Designing a minibinder for PhnH

The target is the phosphonate C-P lyase system protein PhnH from Cycloclasticus.

Target sequence: MMSKIEAIWLPEVQQQVFRGLMEVMSRPGKTENLSELTNNASPARALLATLLDGEVNLCDHHNLLDDADWPLLQAQKVAVEHATTILCRGDSAVDFEPLLGELSSPEHSAMIVLVVENISEGNSHLSLSGPGVNGDISVKISGLNRDWLNQREEWISSFPLGVDLLLVDDSHVMALSRTTKIEVTSWVM

Starting binder sequence: SKKKAYEELFKNYKNKELGADAINLIKLLEFRGPIYEITIEDIEELIKDNPELLEAFKAAAKARYGN

Predicted starting complex, target first:
Amino acid sequence: MMSKIEAIWLPEVQQQVFRGLMEVMSRPGKTENLSELTNNASPARALLATLLDGEVNLCDHHNLLDDADWPLLQAQKVAVEHATTILCRGDSAVDFEPLLGELSSPEHSAMIVLVVENISEGNSHLSLSGPGVNGDISVKISGLNRDWLNQREEWISSFPLGVDLLLVDDSHVMALSRTTKIEVTSWVM
Amino acid sequence: SKKKAYEELFKNYKNKELGADAINLIKLLEFRGPIYEITIEDIEELIKDNPELLEAFKAAAKARYGN
């Protein structure tokens, strides 16, 4: 098989994706457009290509990845309860308990990538506050099941334990880290 | 160790949530930063418009790396 390497597997693209991830992690609710950088690849695939290698694990809980991605990701496939990186559909209800970390090593917790319809528009309105936010900022999302936000409140209740959420649509990424306070201001459709 | 650095940061900051955000940035930096040639200075530049987070990050980096 003789094929051109997709942009998301190129180290120079991954470096820029990583910079974008650092940006959204430091600024809750900020969105970063990955389309031009990744030549319109899905942000979920781009983030996983950037973050994973043979020393880390992944649960693709809803089978969103193509079989062809796995050899290039090199991540260990694991059950969702043991995964430090989890890929899910954002419009599904939550049916698992993720790793929350340990008091001495809170970084041994899950990062959950949620694929939603749109993180710039939608009928689910959130007000974000907390570290990295002056006052409150408003975000609008479509294609997110509210169960994720309800379950998140339980998962982060014993600070510093918890999980971090990365929301992606077809072009953008946004982070809802465990320290971000979320108020739902309008009903999710 | 990373454990000691995290405990030191939480002990030294009144706002533990700021400390956790700084630790998350350190975590990402250590995880993939060397591979992508991202430095402590790159992160400081990224967050320079948030002086409370910048201060927490500098303290976390000093505790972790002795600088």

Every structure and outcome here is a computational prediction, and none comes from an experiment.

1. What does I43L, in the binder's third helix, do to the starting design, our first baseline? Result: It is predicted to be tolerated, and the baseline stays. I43 rests against target M22. Leucine is similarly hydrophobic, but the variant cannot be placed reliably, so whether that contact survives is uncertain.

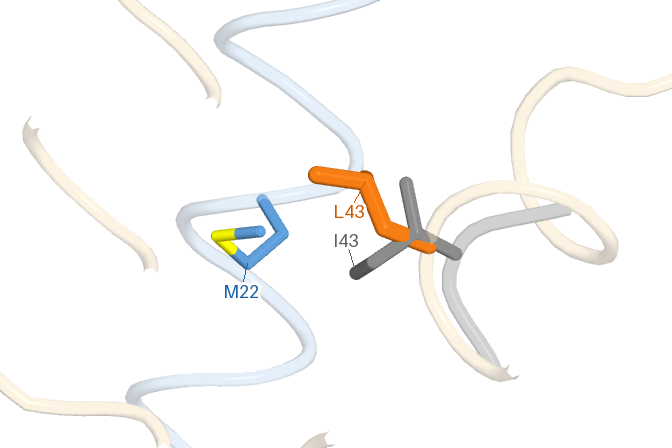
I43L beside target M22, with the old side chain gray, the new one orange and target residues blue. Dashes in these pictures mark polar contacts in a single prediction; the text follows the consensus of the predictions, so the two can differ.

2. How does A20V, in the second helix, fare? Result: The calculation strongly favors it, and it becomes the baseline. Alanine touches only target F159, while valine also reaches R178 and T179. The larger nonpolar side chain probably fills space that alanine leaves empty. Nearby, binder E17 gains a salt bridge to target K181.

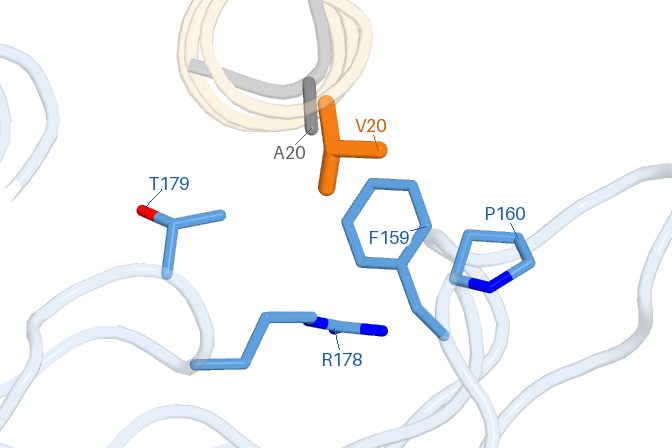
A20V with target F159, P160, R178 and T179.

3. What happens with G33A/D42Y, in the second and third helices? Result: The pair is predicted to be very damaging and is dropped. G33 grazes target F18, and alanine makes no lasting contact. D42, only just touching target R19 in this model, becomes a tyrosine lying against R19 and M22. Binder L28 loses target L21 and M22. Neither mutation can be blamed separately.

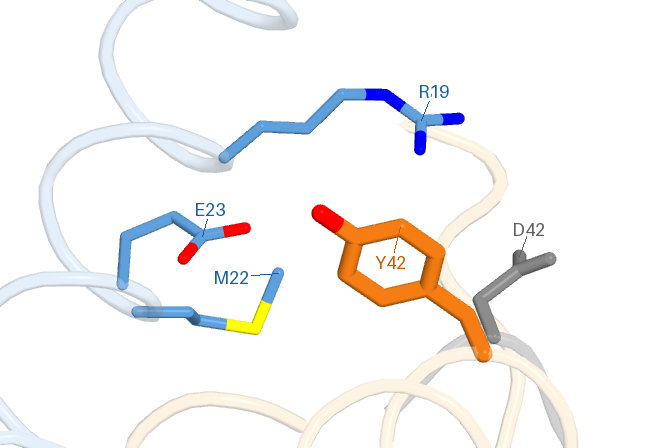
D42Y with target R19, M22 and E23.

4. What about L53Y, in the fourth helix? Result: It is predicted to be advantageous and joins the baseline. Leucine hardly reaches target S26, whereas tyrosine settles against it. A longer side chain with a polar tip plausibly suits this small polar residue, though contacts also shift around binder V20 and F31.

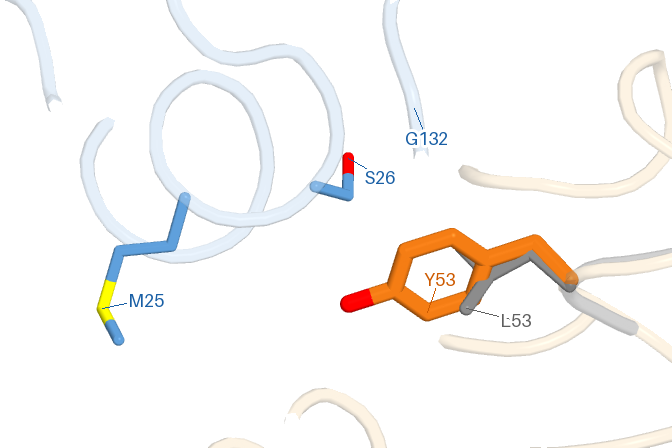
L53Y with target M25, S26 and G132.

5. How does the binder respond to D49T, in a loop? Result: The calculation strongly disfavors it, so aspartate stays. D49 forms a salt bridge with target R27, which neutral threonine cannot supply. The lost charge pair is a likely cause, but the variant has no dependable pose to confirm it.

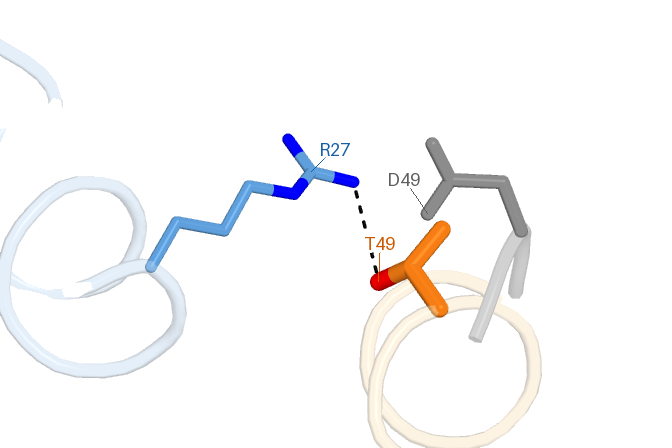
D49T beside target R27.

6. What follows from L29F, in the second helix? Result: It is disfavored by the calculation and set aside. Both side chains merely brush target F18, so the ring adds little. Elsewhere, binder L28 trades target M25 for L21, and V20 trades P106 for P160. These shifts do not clearly explain the loss.

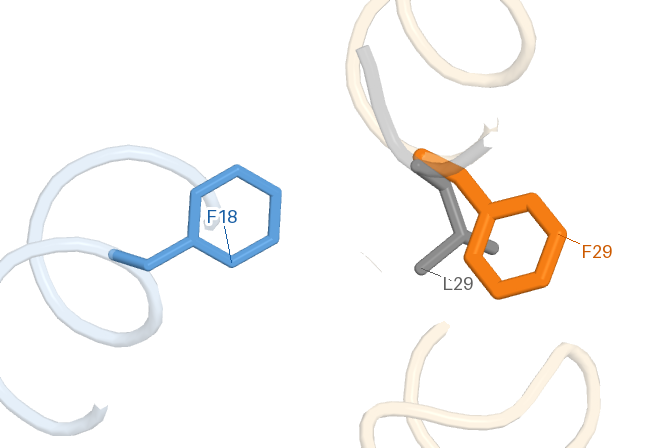
L29F beside target F18.

7. What does D42I, in the third helix, do? Result: Severe damage is predicted, and the baseline stands. D42 now forms a salt bridge with target R19, which isoleucine cannot make, and the variant's placement is unreliable. Both variants that remove this acid fare badly, suggesting that its charge matters.

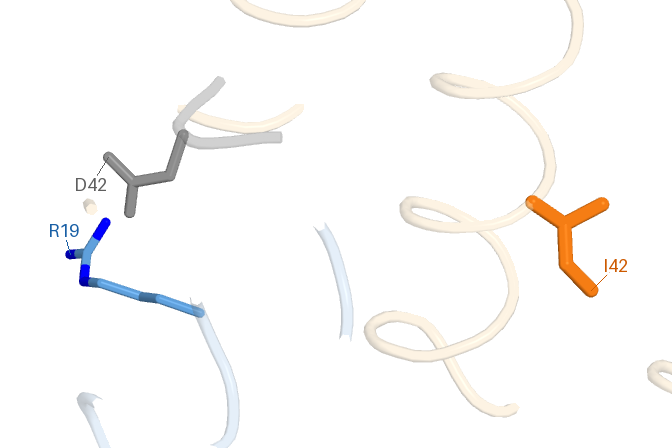
D42I overlaid on the baseline's pose, with target R19.

8. Does D21E, in the second helix, change the prediction? Result: The calculation is essentially indifferent, and D21 stays. Aspartate hydrogen-bonds to target T179. Glutamate keeps that bond and adds bonds to S177 and the T179 backbone, but it approaches the negatively charged target D164. Repulsion may cancel the gain.

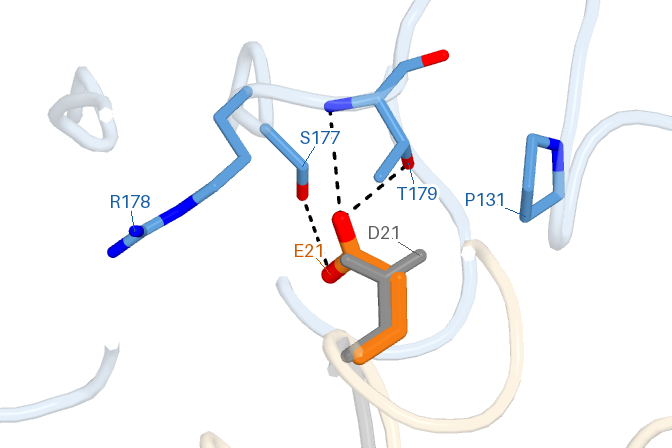
D21E with target P131, S177, R178 and T179.

9. How does E17T, in the same helix, compare? Result: It is predicted to be damaging and is not kept. Glutamate lies along target P131, F159 and T179 and pairs with K181. Threonine keeps only F159 and T179, suggesting that reach and negative charge are useful here.

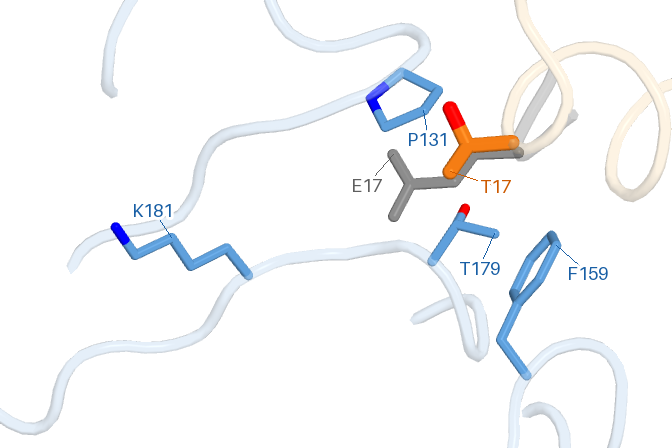
E17T with target P131, F159, T179 and K181.

10. What is the effect of K3S, in the first helix? Result: It is predicted to be tolerated, without displacing the baseline. Lysine leans on target S104, which the shorter serine scarcely reaches. That contact appears dispensable, although new contacts from binder R32 to target L52 and D53 could compensate.

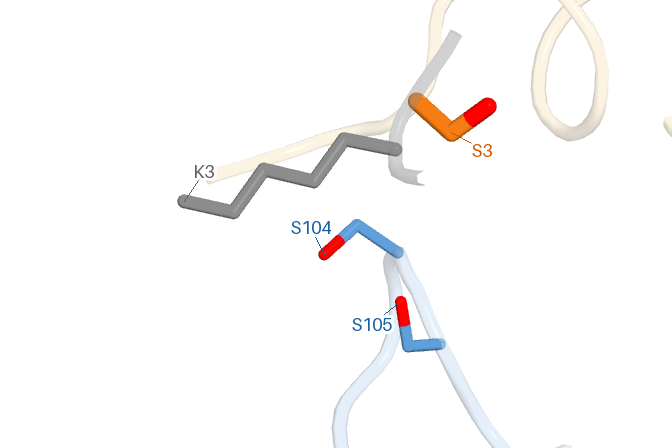
K3S with target S104 and S105.

11. What comes of K27Y, in the second helix? Result: The calculation finds little difference, so lysine remains. K27 touches target E107 and hydrogen-bonds to its backbone. Tyrosine gives up the bond but covers both E107 and H108, apparently an even exchange.

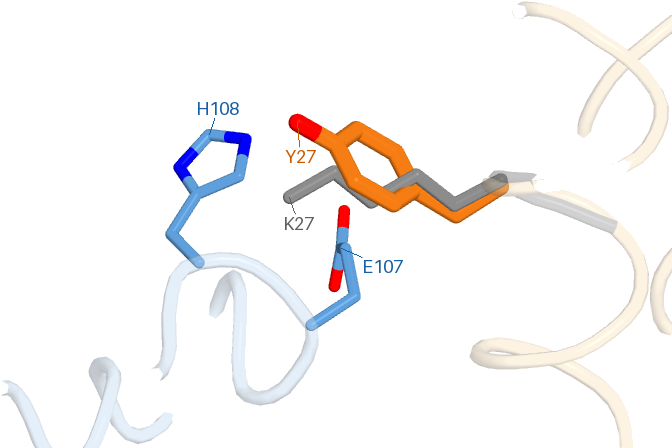
K27Y with target E107 and H108.

12. Where does Y36H, at the end of that helix, leave the design? Result: The calculation disfavors it, and tyrosine is retained. Both rings contact target Q14, Q15, F18 and T50, with hydrogen bonds to Q15 and the T50 backbone. Histidine lacks the bond to Q14, perhaps because it is shorter, which may explain the decline.

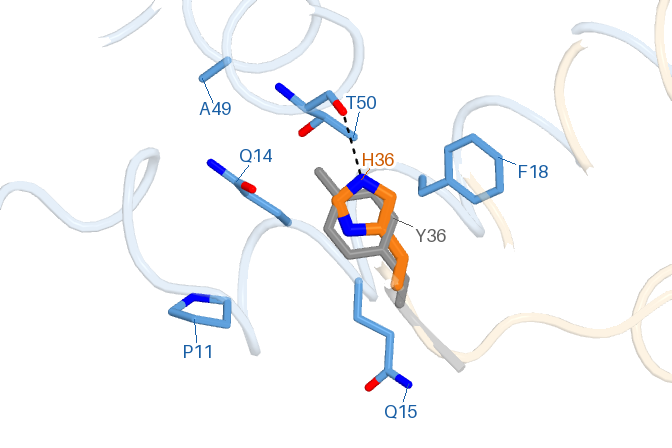
Y36H with target P11, Q14, Q15, F18, A49 and T50.

13. How is V20Y, in the second helix, judged? Result: It is predicted to be tolerated, with no clear advantage, and valine stays. Valine here contacts target P106 and F159. Tyrosine adds P160 and R178, hydrogen-bonding to the latter, but binder I23 loses target E107 and binder N24 loses its bond to target D164. Bulk beyond valine may gain locally at its neighbors' expense.

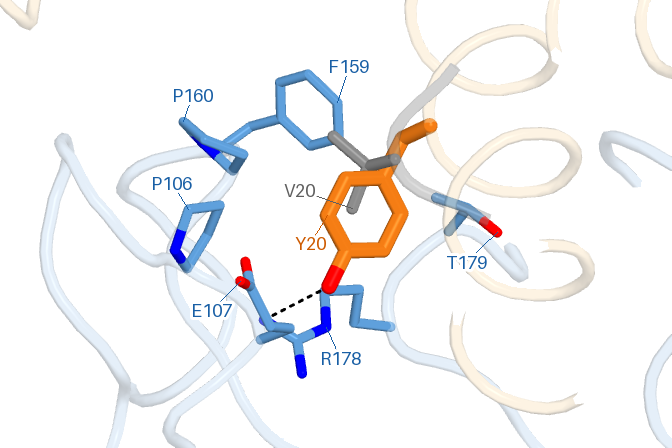
V20Y with target P106, E107, F159, P160, R178 and T179.

14. What does the calculation make of F31I, also in the second helix? Result: It comes out about level, leaving the baseline unchanged. Phenylalanine sits against target D53 and V56, while isoleucine only skims L51. Binder L28 picks up target M111. The ring therefore seems replaceable.

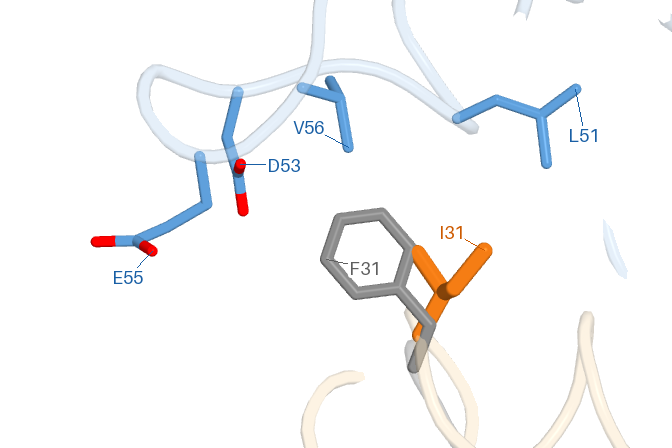
F31I with target L51, D53, E55 and V56.

15. And L28M/F31L, a helical turn apart? Result: The pair is predicted to be tolerated but is not adopted. L28 contacts target F18, M22 and M25. Flexible methionine keeps M22 and M25 and exchanges F18 for L51 and M111, remaining in hydrophobic surroundings. Leucine at binder position 31 has no consistent contact, again suggesting that the ring is optional.

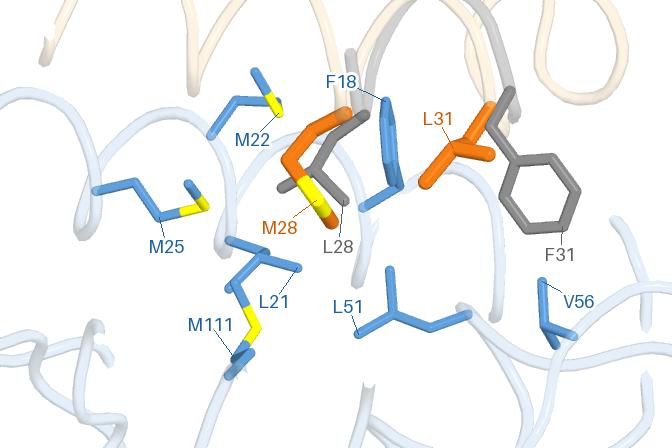
L28M/F31L with target F18, L21, M22, M25, L51, V56 and M111.

16. How does K3N/L28G, in the first and second helices, turn out? Result: It is heavily disfavored by the calculation and discarded. Asparagine replaces lysine's contact with target S104 by hydrogen bonds to S105 and E107. Glycine loses target M22 and M25 and hardly meets F18. Since K3S is tolerated, L28G is the likelier cause, though it is not tested alone. Glycine would leave a hydrophobic gap and can destabilize a helix.

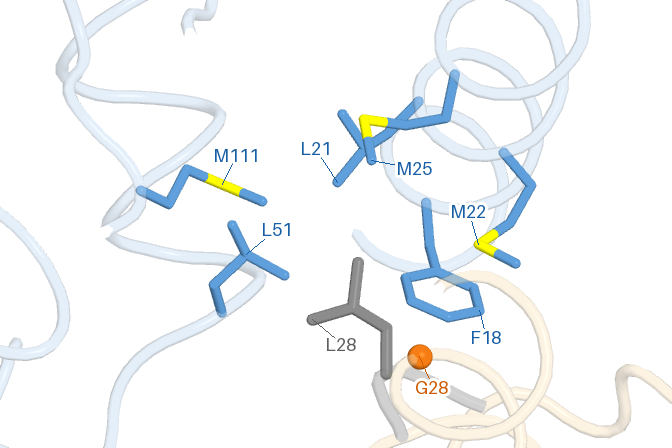
L28G with target F18, L21, M22, M25, L51 and M111.

17. What happens with I38V/N50D, both in loops? Result: The calculation favors the pair, which becomes the baseline. Valine keeps isoleucine's contacts with target F18 and R19, and aspartate, like asparagine, only grazes target G132. The backbone of binder E37 gains a hydrogen bond to target R19, and binder V20 regains target R178, while K3 and K27 each lose an interaction. The contacts give no clear explanation, and neither mutation can take sole credit.

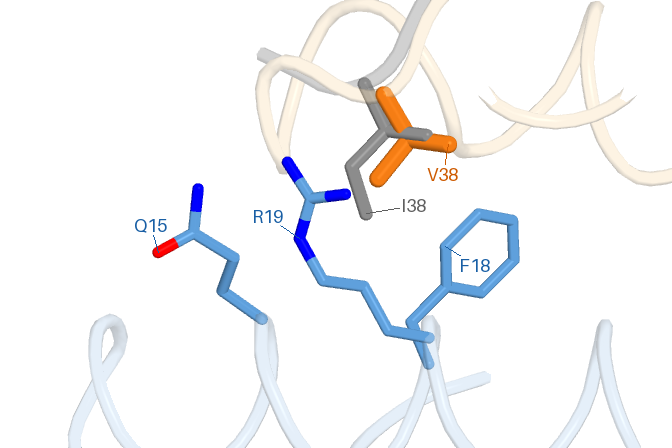
I38V with target Q15, F18 and R19.

This last variant is the best overall. It carries A20V/I38V/N50D/L53Y and is strongly favored over the start, with a confidently modelled interface.

Final binder sequence: SKKKAYEELFKNYKNKELGVDAINLIKLLEFRGPIYEVTIEDIEELIKDDPEYLEAFKAAAKARYGN

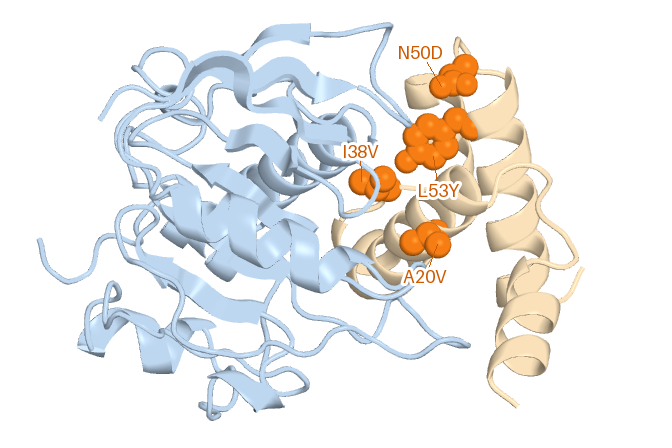
The final complex, with the target pale blue, the binder pale orange and side chains that differ from the start as orange spheres.

The predictions favor a binder that covers the target's hydrophobic helical face around F18, M22 and M25. Binder L25, L28, V38, I43 and L46 do this, and position 28 appears to need a substantial nonpolar side chain such as leucine or methionine. At the second patch, around target F159, P160 and R178, valine at binder position 20 is much preferred to alanine, and tyrosine offers nothing further. Tyrosine is favored over leucine at binder position 53, against target S26, and over histidine at position 36, where it bonds to target Q14.

Around these patches, the predictions favor acids at binder positions 17, 42 and 49, near target K181, R19 and R27, although the salt bridges from 17 and 49 are not evident in the final model. Binder R32 pairs with target D53, and binder D21 and N24 bond to target T179 and D164; of these, only D21 is varied, and glutamate serves equally well. Binder positions 3, 27 and 31 accept some substitution.

The changes to avoid, on these predictions, are neutralizing the acids at 17, 42 and 49, putting phenylalanine at 29 and, probably, removing the side chain at 28. Extra contacts alone do not ensure better predicted binding, particularly when they bring like charges together or cost neighboring residues their own contacts.